The target, a WYL domain-containing protein from Desmospora (possibly a single domain of it): MIDETLRQAIRQEVPVQMIYLDQKGCITQRWVRVQSISRADILVYCLHKRAYRRFKRERVLAAALEDWSFSRCGMTGSTGMIGVD

The starting antibody Fv, numbered sequentially along each chain: VH: EVQLQESGPSLVKPSQTLSLTCSVTGDSLTSRRWSWIRKFPGNKLEYMGYIDSNGRTFYHPSLKSRISITRDTSKNQYYLQLNSVTTEDTATYYCARTGSGYWGQGTSVTVSS VL: DIVLTQSPATLSVTPGDSVSLSCRASQSTSVFLHWYQQKSHESPRLLIKYVFERASGIPSRFSGSGSGTDFTLSINSVETEDFGMYFCQQSYTGPSTFGGGTKLEIK

The site centered on the target loop running from E66 to S71. Target W68 lay among heavy-chain Y47 and T98 and light-chain Q89, S91 and S96. On one side, the heavy chain reached target Q12 and E13 at the end of a helix. On the other, the light chain covered target P15, W31, L47 and H48. All structures and outcomes here were computed by a structure prediction model, and none was tested experimentally. Each candidate was compared with the parent, the leading design at that point.

What light-chain G94→S did, basically, was leave predicted binding as it was. The glycine in CDR-L3 had only grazed target W68 through S71, whereas serine hydrogen-bonded to the backbone of S69 and F70 and rested against F70. Heavy-chain R32 meanwhile lost its packing with target E13, which may have offset the gain. The edit was not kept.

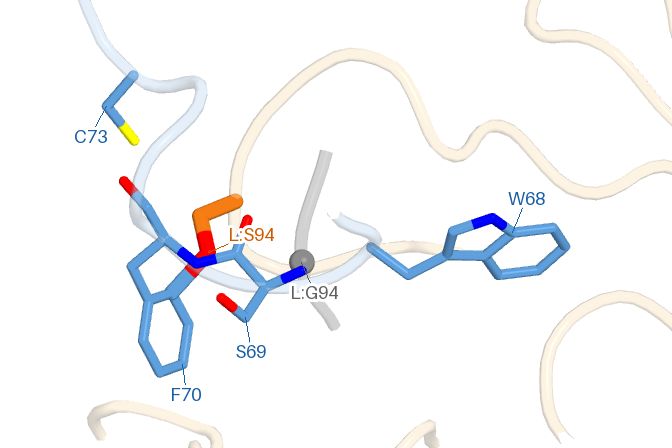
Light-chain G94→S near target W68, S69 and F70, with the old side chain gray, the new one orange and target residues blue. Here and below, any dashes link polar atoms that lie close in one sampled model; the text goes by what most predictions agree on, which may be fewer bonds.

The next candidate, light-chain T93→S, appeared to leave modeled binding unaffected. Threonine had brushed target S71 and T79, and serine made no lasting contact, so the missing methyl group probably mattered little. Light-chain Y50 gained a hydrogen bond to target E66, while heavy-chain R32 again stopped packing against target E13. The parent stayed.

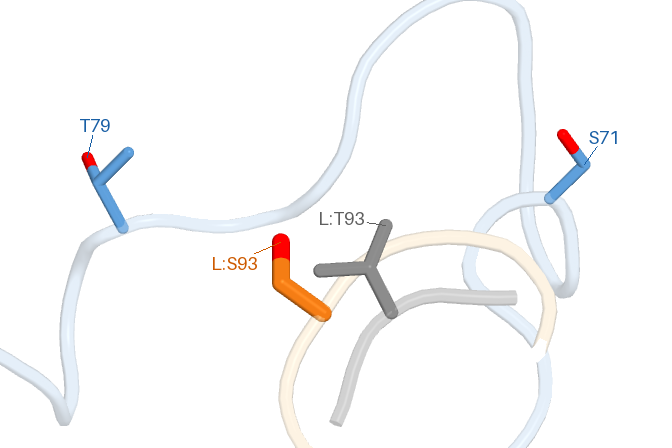
Light-chain T93→S with target S71 and T79.

As a result of light-chain F32→L, predicted affinity increased greatly. In CDR-L1, phenylalanine had lain against target P15, W31 and E66, and leucine kept W31 and E66 while giving up P15. Light-chain Y50 gained a hydrogen bond to E66, and light-chain S91 now packed against that glutamate too. A smaller, flexible hydrophobic side chain may have let E66 settle among its polar partners, although the Y50 bond alone had brought no benefit in the previous candidate. This design became the parent.

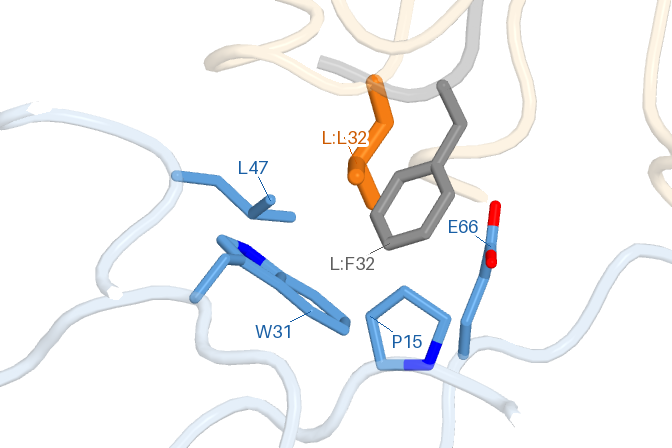
Light-chain F32→L among target P15, W31, L47 and E66.

Heavy-chain Y50→W, in CDR-H2, did essentially nothing to predicted binding. Tryptophan, whose ring NH is also a donor, preserved the hydrogen bond that tyrosine had made to target D67. Heavy-chain R33 gained a salt bridge to D67 but left target V14, and heavy-chain R32 lost its packing with target E13. The larger ring was not carried forward.

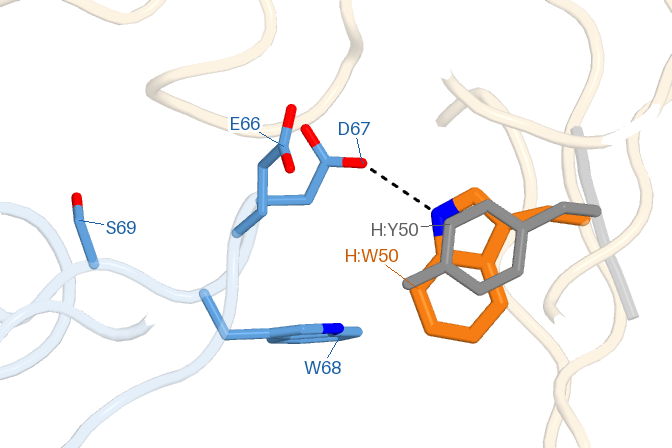
Heavy-chain Y50→W beside target E66 through S69.

Light-chain G94→H was modeled next, and it appeared to leave binding about the same. Glycine had been in faint contact with target D67, S69 and F70, but the antibody moved and histidine only skimmed target R72. Target W68 traded heavy-chain Y47 and T98 and light-chain Q89 for heavy-chain F58, while heavy-chain R33 formed a salt bridge with target D67. The rearrangement seemed an even exchange, and the parent was retained.

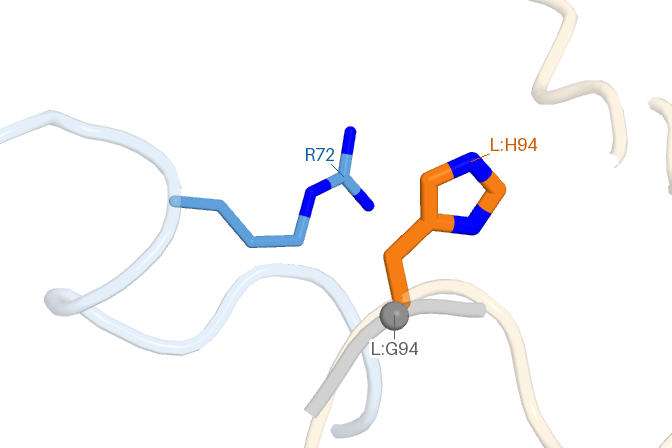
Light-chain G94→H near target R72, with the parent overlaid on the new pose.

With heavy-chain Y59→F, predicted affinity held. Either ring made only glancing contact with target S69, and nothing changed elsewhere. The hydroxyl of this CDR-H2 tyrosine apparently contributed little, and the edit was set aside.

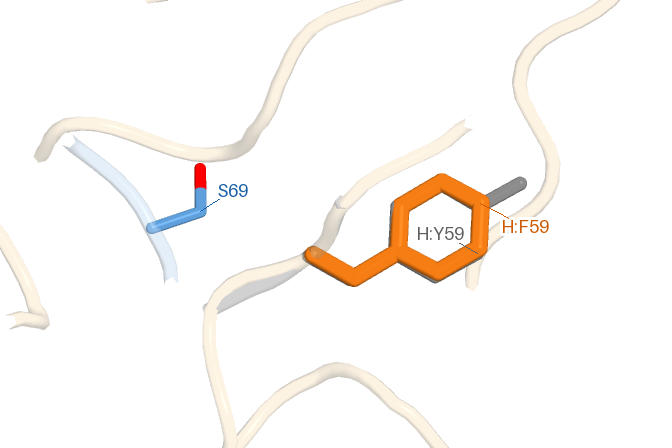
Heavy-chain Y59→F near target S69, with the parent overlaid on the new pose.

What heavy-chain R32→Q did was leave expected binding roughly unchanged. The CDR-H1 arginine had packed against target E13 and formed a salt bridge with it, whereas glutamine merely brushed target R11 and Q12. The salt bridge therefore looked dispensable in this parent, perhaps because ion pairs near solvent often yield little net energy. Arginine stayed.

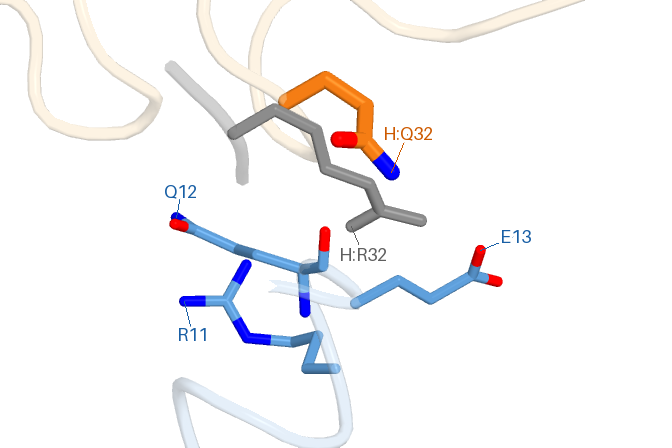
Heavy-chain R32→Q with target R11, Q12 and E13.

The candidate with light-chain S91→V appeared to impair binding in the model. This CDR-L3 serine had hydrogen-bonded to target E66 and nestled against both E66 and W68. Valine, lacking a hydroxyl, kept only the packing with E66. Light-chain Y50 also lost its bond to E66, and light-chain Q89 and S96 lost contacts with W68. A new bond from heavy-chain R32 to the target R11 backbone evidently did not compensate, and the edit was dropped.

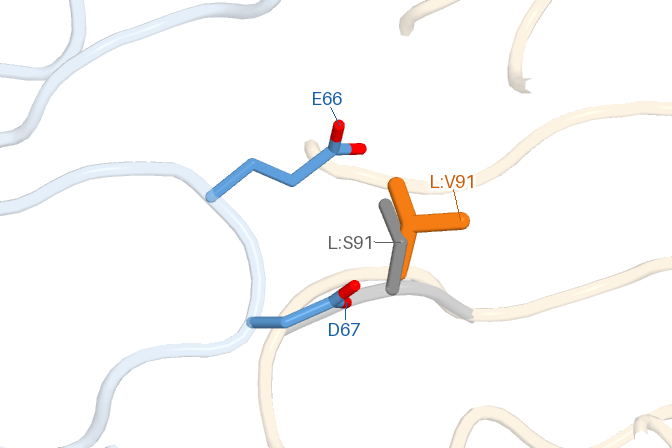
Light-chain S91→V by target E66 and D67, with the parent overlaid on the new pose.

As a result of light-chain S91→M, computed affinity decreased. Methionine lay against target W68 but could not replace serine's hydrogen bond to target E66, and the antibody changed position. Light-chain Y50 again let go of E66, and light-chain Q89 of W68. Heavy-chain R33 exchanged its bond to the E66 backbone for a salt bridge. A longer hydrophobic side chain seemed no substitute for the hydroxyl, so serine remained.

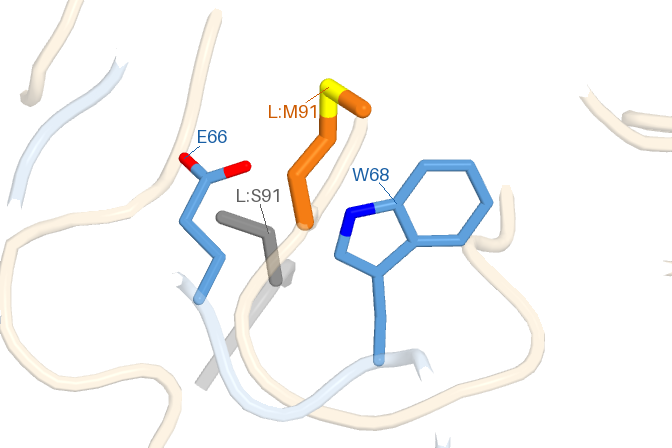
Light-chain S91→M with target E66 and W68.

Light-chain G94→D reduced predicted binding. Aspartate found no stable partner where glycine had skirted the target loop, and the antibody sat differently. Heavy-chain R32 lost both its packing and its salt bridge with target E13. Heavy-chain R33 left target V14 for D67, and heavy-chain S31 gained a backbone bond to target Q12. Since serine and histidine had been tolerated, the likely problem was negative charge near target E66 and D67. The edit was discarded.

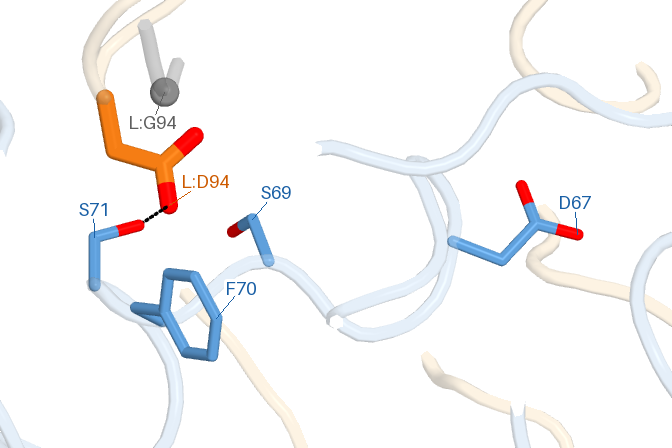
Light-chain G94→D beside target D67, S69, F70 and S71.

Modeled in the next case was light-chain S96→H, which appeared to leave binding unaffected. Histidine still packed against target W68 but lost serine's backbone-to-backbone hydrogen bond with it. In an altered pose, W68 parted from heavy-chain T98 and light-chain Q89 and S91, meeting heavy-chain F58 and light-chain P95 instead. Light-chain S30 also bonded to target H48. These gains plausibly balanced the losses, and the parent stood.

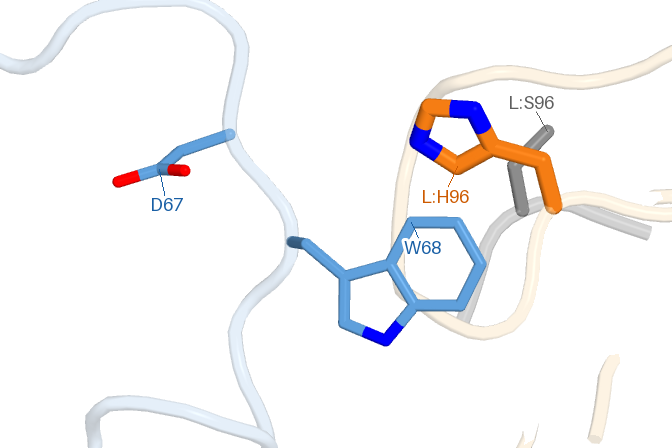
Light-chain S96→H with target D67 and W68.

After light-chain G94→R, predicted affinity held steady. Arginine reached much further than glycine, hydrogen-bonding to the target D67 backbone and lying along D67 and W68. The antibody repositioned, adding contacts with target W31 and S71 and a salt bridge from heavy-chain R33 to D67. However, W68 lost heavy-chain Y47 and T98, and target V14 lost heavy-chain R33. Tolerance of so large a residue suggested that charge, more than size, had hurt the aspartate. Glycine was kept.

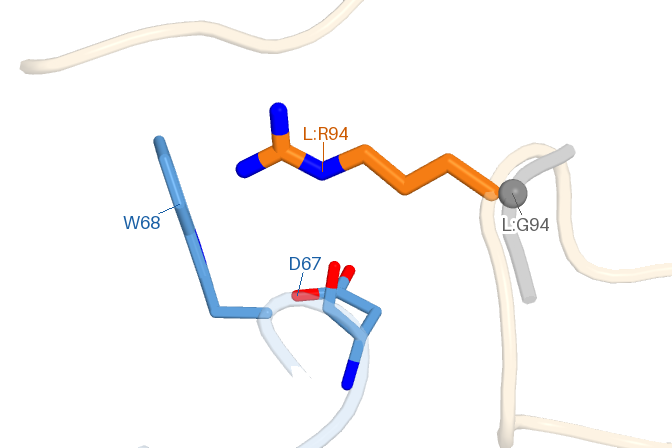
Light-chain G94→R against target D67 and W68, with the parent overlaid on the new pose.

What heavy-chain S53→D did, basically, was boost predicted binding. The CDR-H2 serine had hydrogen-bonded to target Q12 and packed against it. Aspartate did both and added a salt bridge to target R11, while heavy-chain R32 gained a backbone-to-backbone bond with R11. A short acidic side chain probably suited this spot because it engaged the arginine without giving up the glutamine. This candidate became the parent, carrying light-chain F32→L with it.

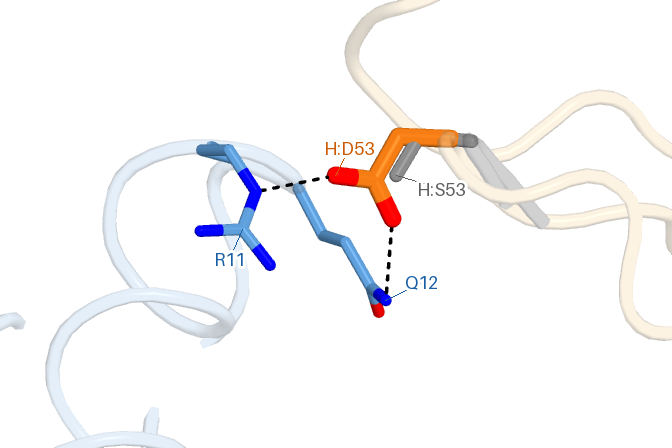
Heavy-chain S53→D with target R11 and Q12.

Heavy-chain R32→E, modeled on that parent, appeared to impair binding severely. Arginine had held target E13 and the R11 backbone, but glutamate kept no consistent contact. The antibody was displaced, and neighboring heavy-chain R33 lost its hold on target Q12 and V14. Neutral glutamine had been tolerated, albeit in the earlier parent, so repulsion from E13 seemed a likelier cause than the missing salt bridge alone. The edit was rejected.

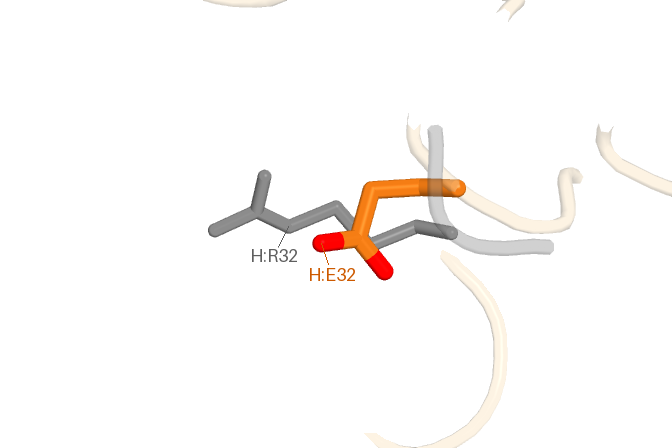
Heavy-chain R32→E, with the parent overlaid on the new pose.

With light-chain S96→A, expected affinity stayed level. Alanine reproduced both the packing against target W68 and the backbone-to-backbone hydrogen bond, which needs no side-chain hydroxyl. As with histidine, the position looked permissive without offering a gain, and the parent was unchanged.

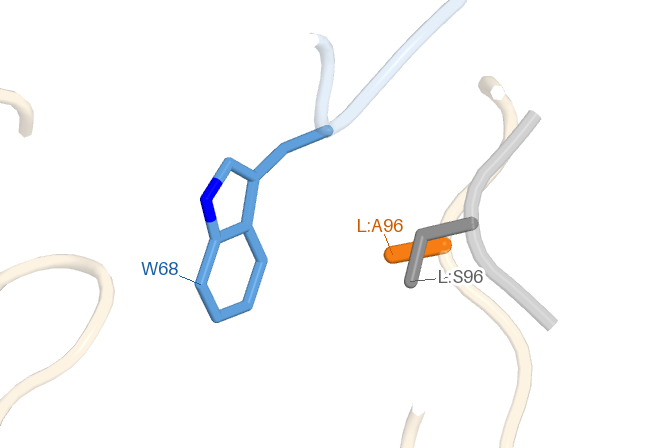
Light-chain S96→A beside target W68.

Light-chain S91→G lowered predicted binding. Removing the side chain cost the hydrogen bond to target E66 and left only faint contact with E66, D67 and W68, with no change elsewhere. Glycine, valine and methionine had all fared worse despite their different sizes, which pointed to the hydroxyl as the important feature. Serine was retained.

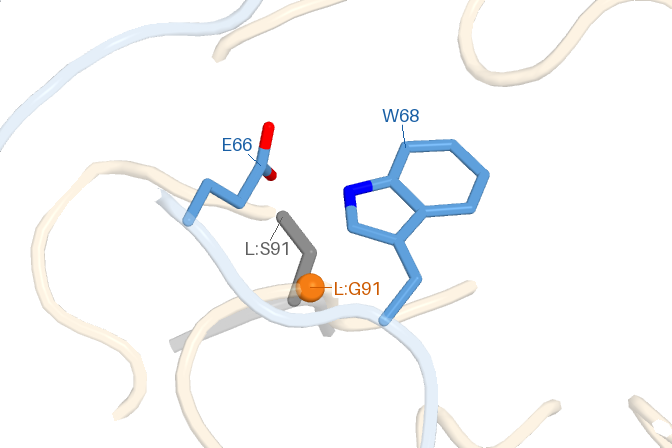
Light-chain S91→G with target E66 and W68.

What was modeled in the case of light-chain Y92→I appeared to enhance binding. Tyrosine and isoleucine both rested against target W31, so that contact did not explain the difference. Further along CDR-L3, the backbone of light-chain G94 gained a hydrogen bond to target D67, and light-chain P95 met target F70. The compact, branched side chain may have helped the two loops fit together. The edit was kept.

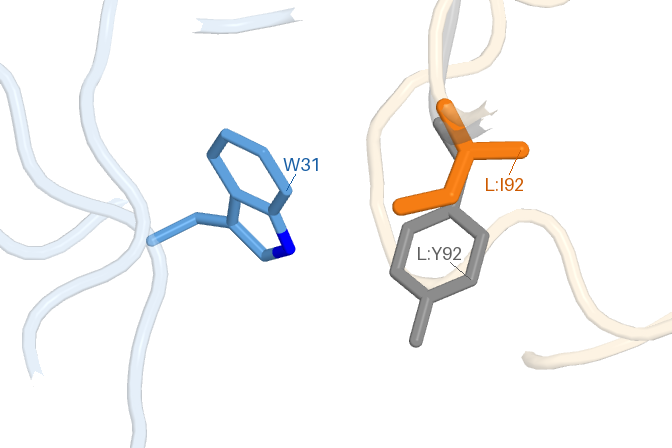
Light-chain Y92→I against target W31.

That candidate was the best overall, combining heavy-chain S53→D with light-chain F32→L/Y92→I. It was predicted to bind far better than the start, although its modeled interface was only moderately confident.

The final sequence: VH: EVQLQESGPSLVKPSQTLSLTCSVTGDSLTSRRWSWIRKFPGNKLEYMGYIDDNGRTFYHPSLKSRISITRDTSKNQYYLQLNSVTTEDTATYYCARTGSGYWGQGTSVTVSS VL: DIVLTQSPATLSVTPGDSVSLSCRASQSTSVLLHWYQQKSHESPRLLIKYVFERASGIPSRFSGSGSGTDFTLSINSVETEDFGMYFCQQSITGPSTFGGGTKLEIK

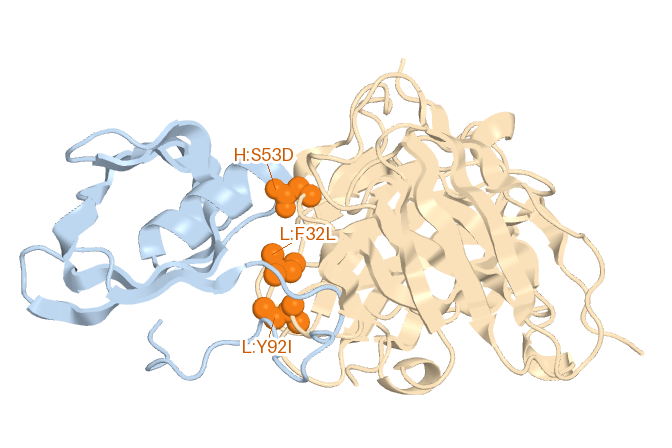
The final complex, with the target pale blue, the antibody pale orange and the side chains that differ from the start as orange spheres.

The predictions favored a binder that surrounds target W68 and supplies hydrogen bonds to target E66. The clearest requirement was a small hydroxyl side chain at light-chain 91, joined at E66 by light-chain Y50. The residues around W68 could rearrange with little predicted cost. Against target W31, leucine at light-chain 32 and isoleucine at light-chain 92 were preferred to the original aromatics. At the target helix, the model favored aspartate at heavy-chain 53 for R11 and Q12, with heavy-chain R33 holding Q12 and V14, and arginine or a neutral polar residue at heavy-chain 32.

The substitutions tried at light-chain 93 and 96 and heavy-chain 50 and 59 made little difference, and glycine sufficed at light-chain 94. The predictions argued against removing the hydroxyl at light-chain 91, and against acidic residues at light-chain 94 and especially heavy-chain 32, both near acidic parts of the target.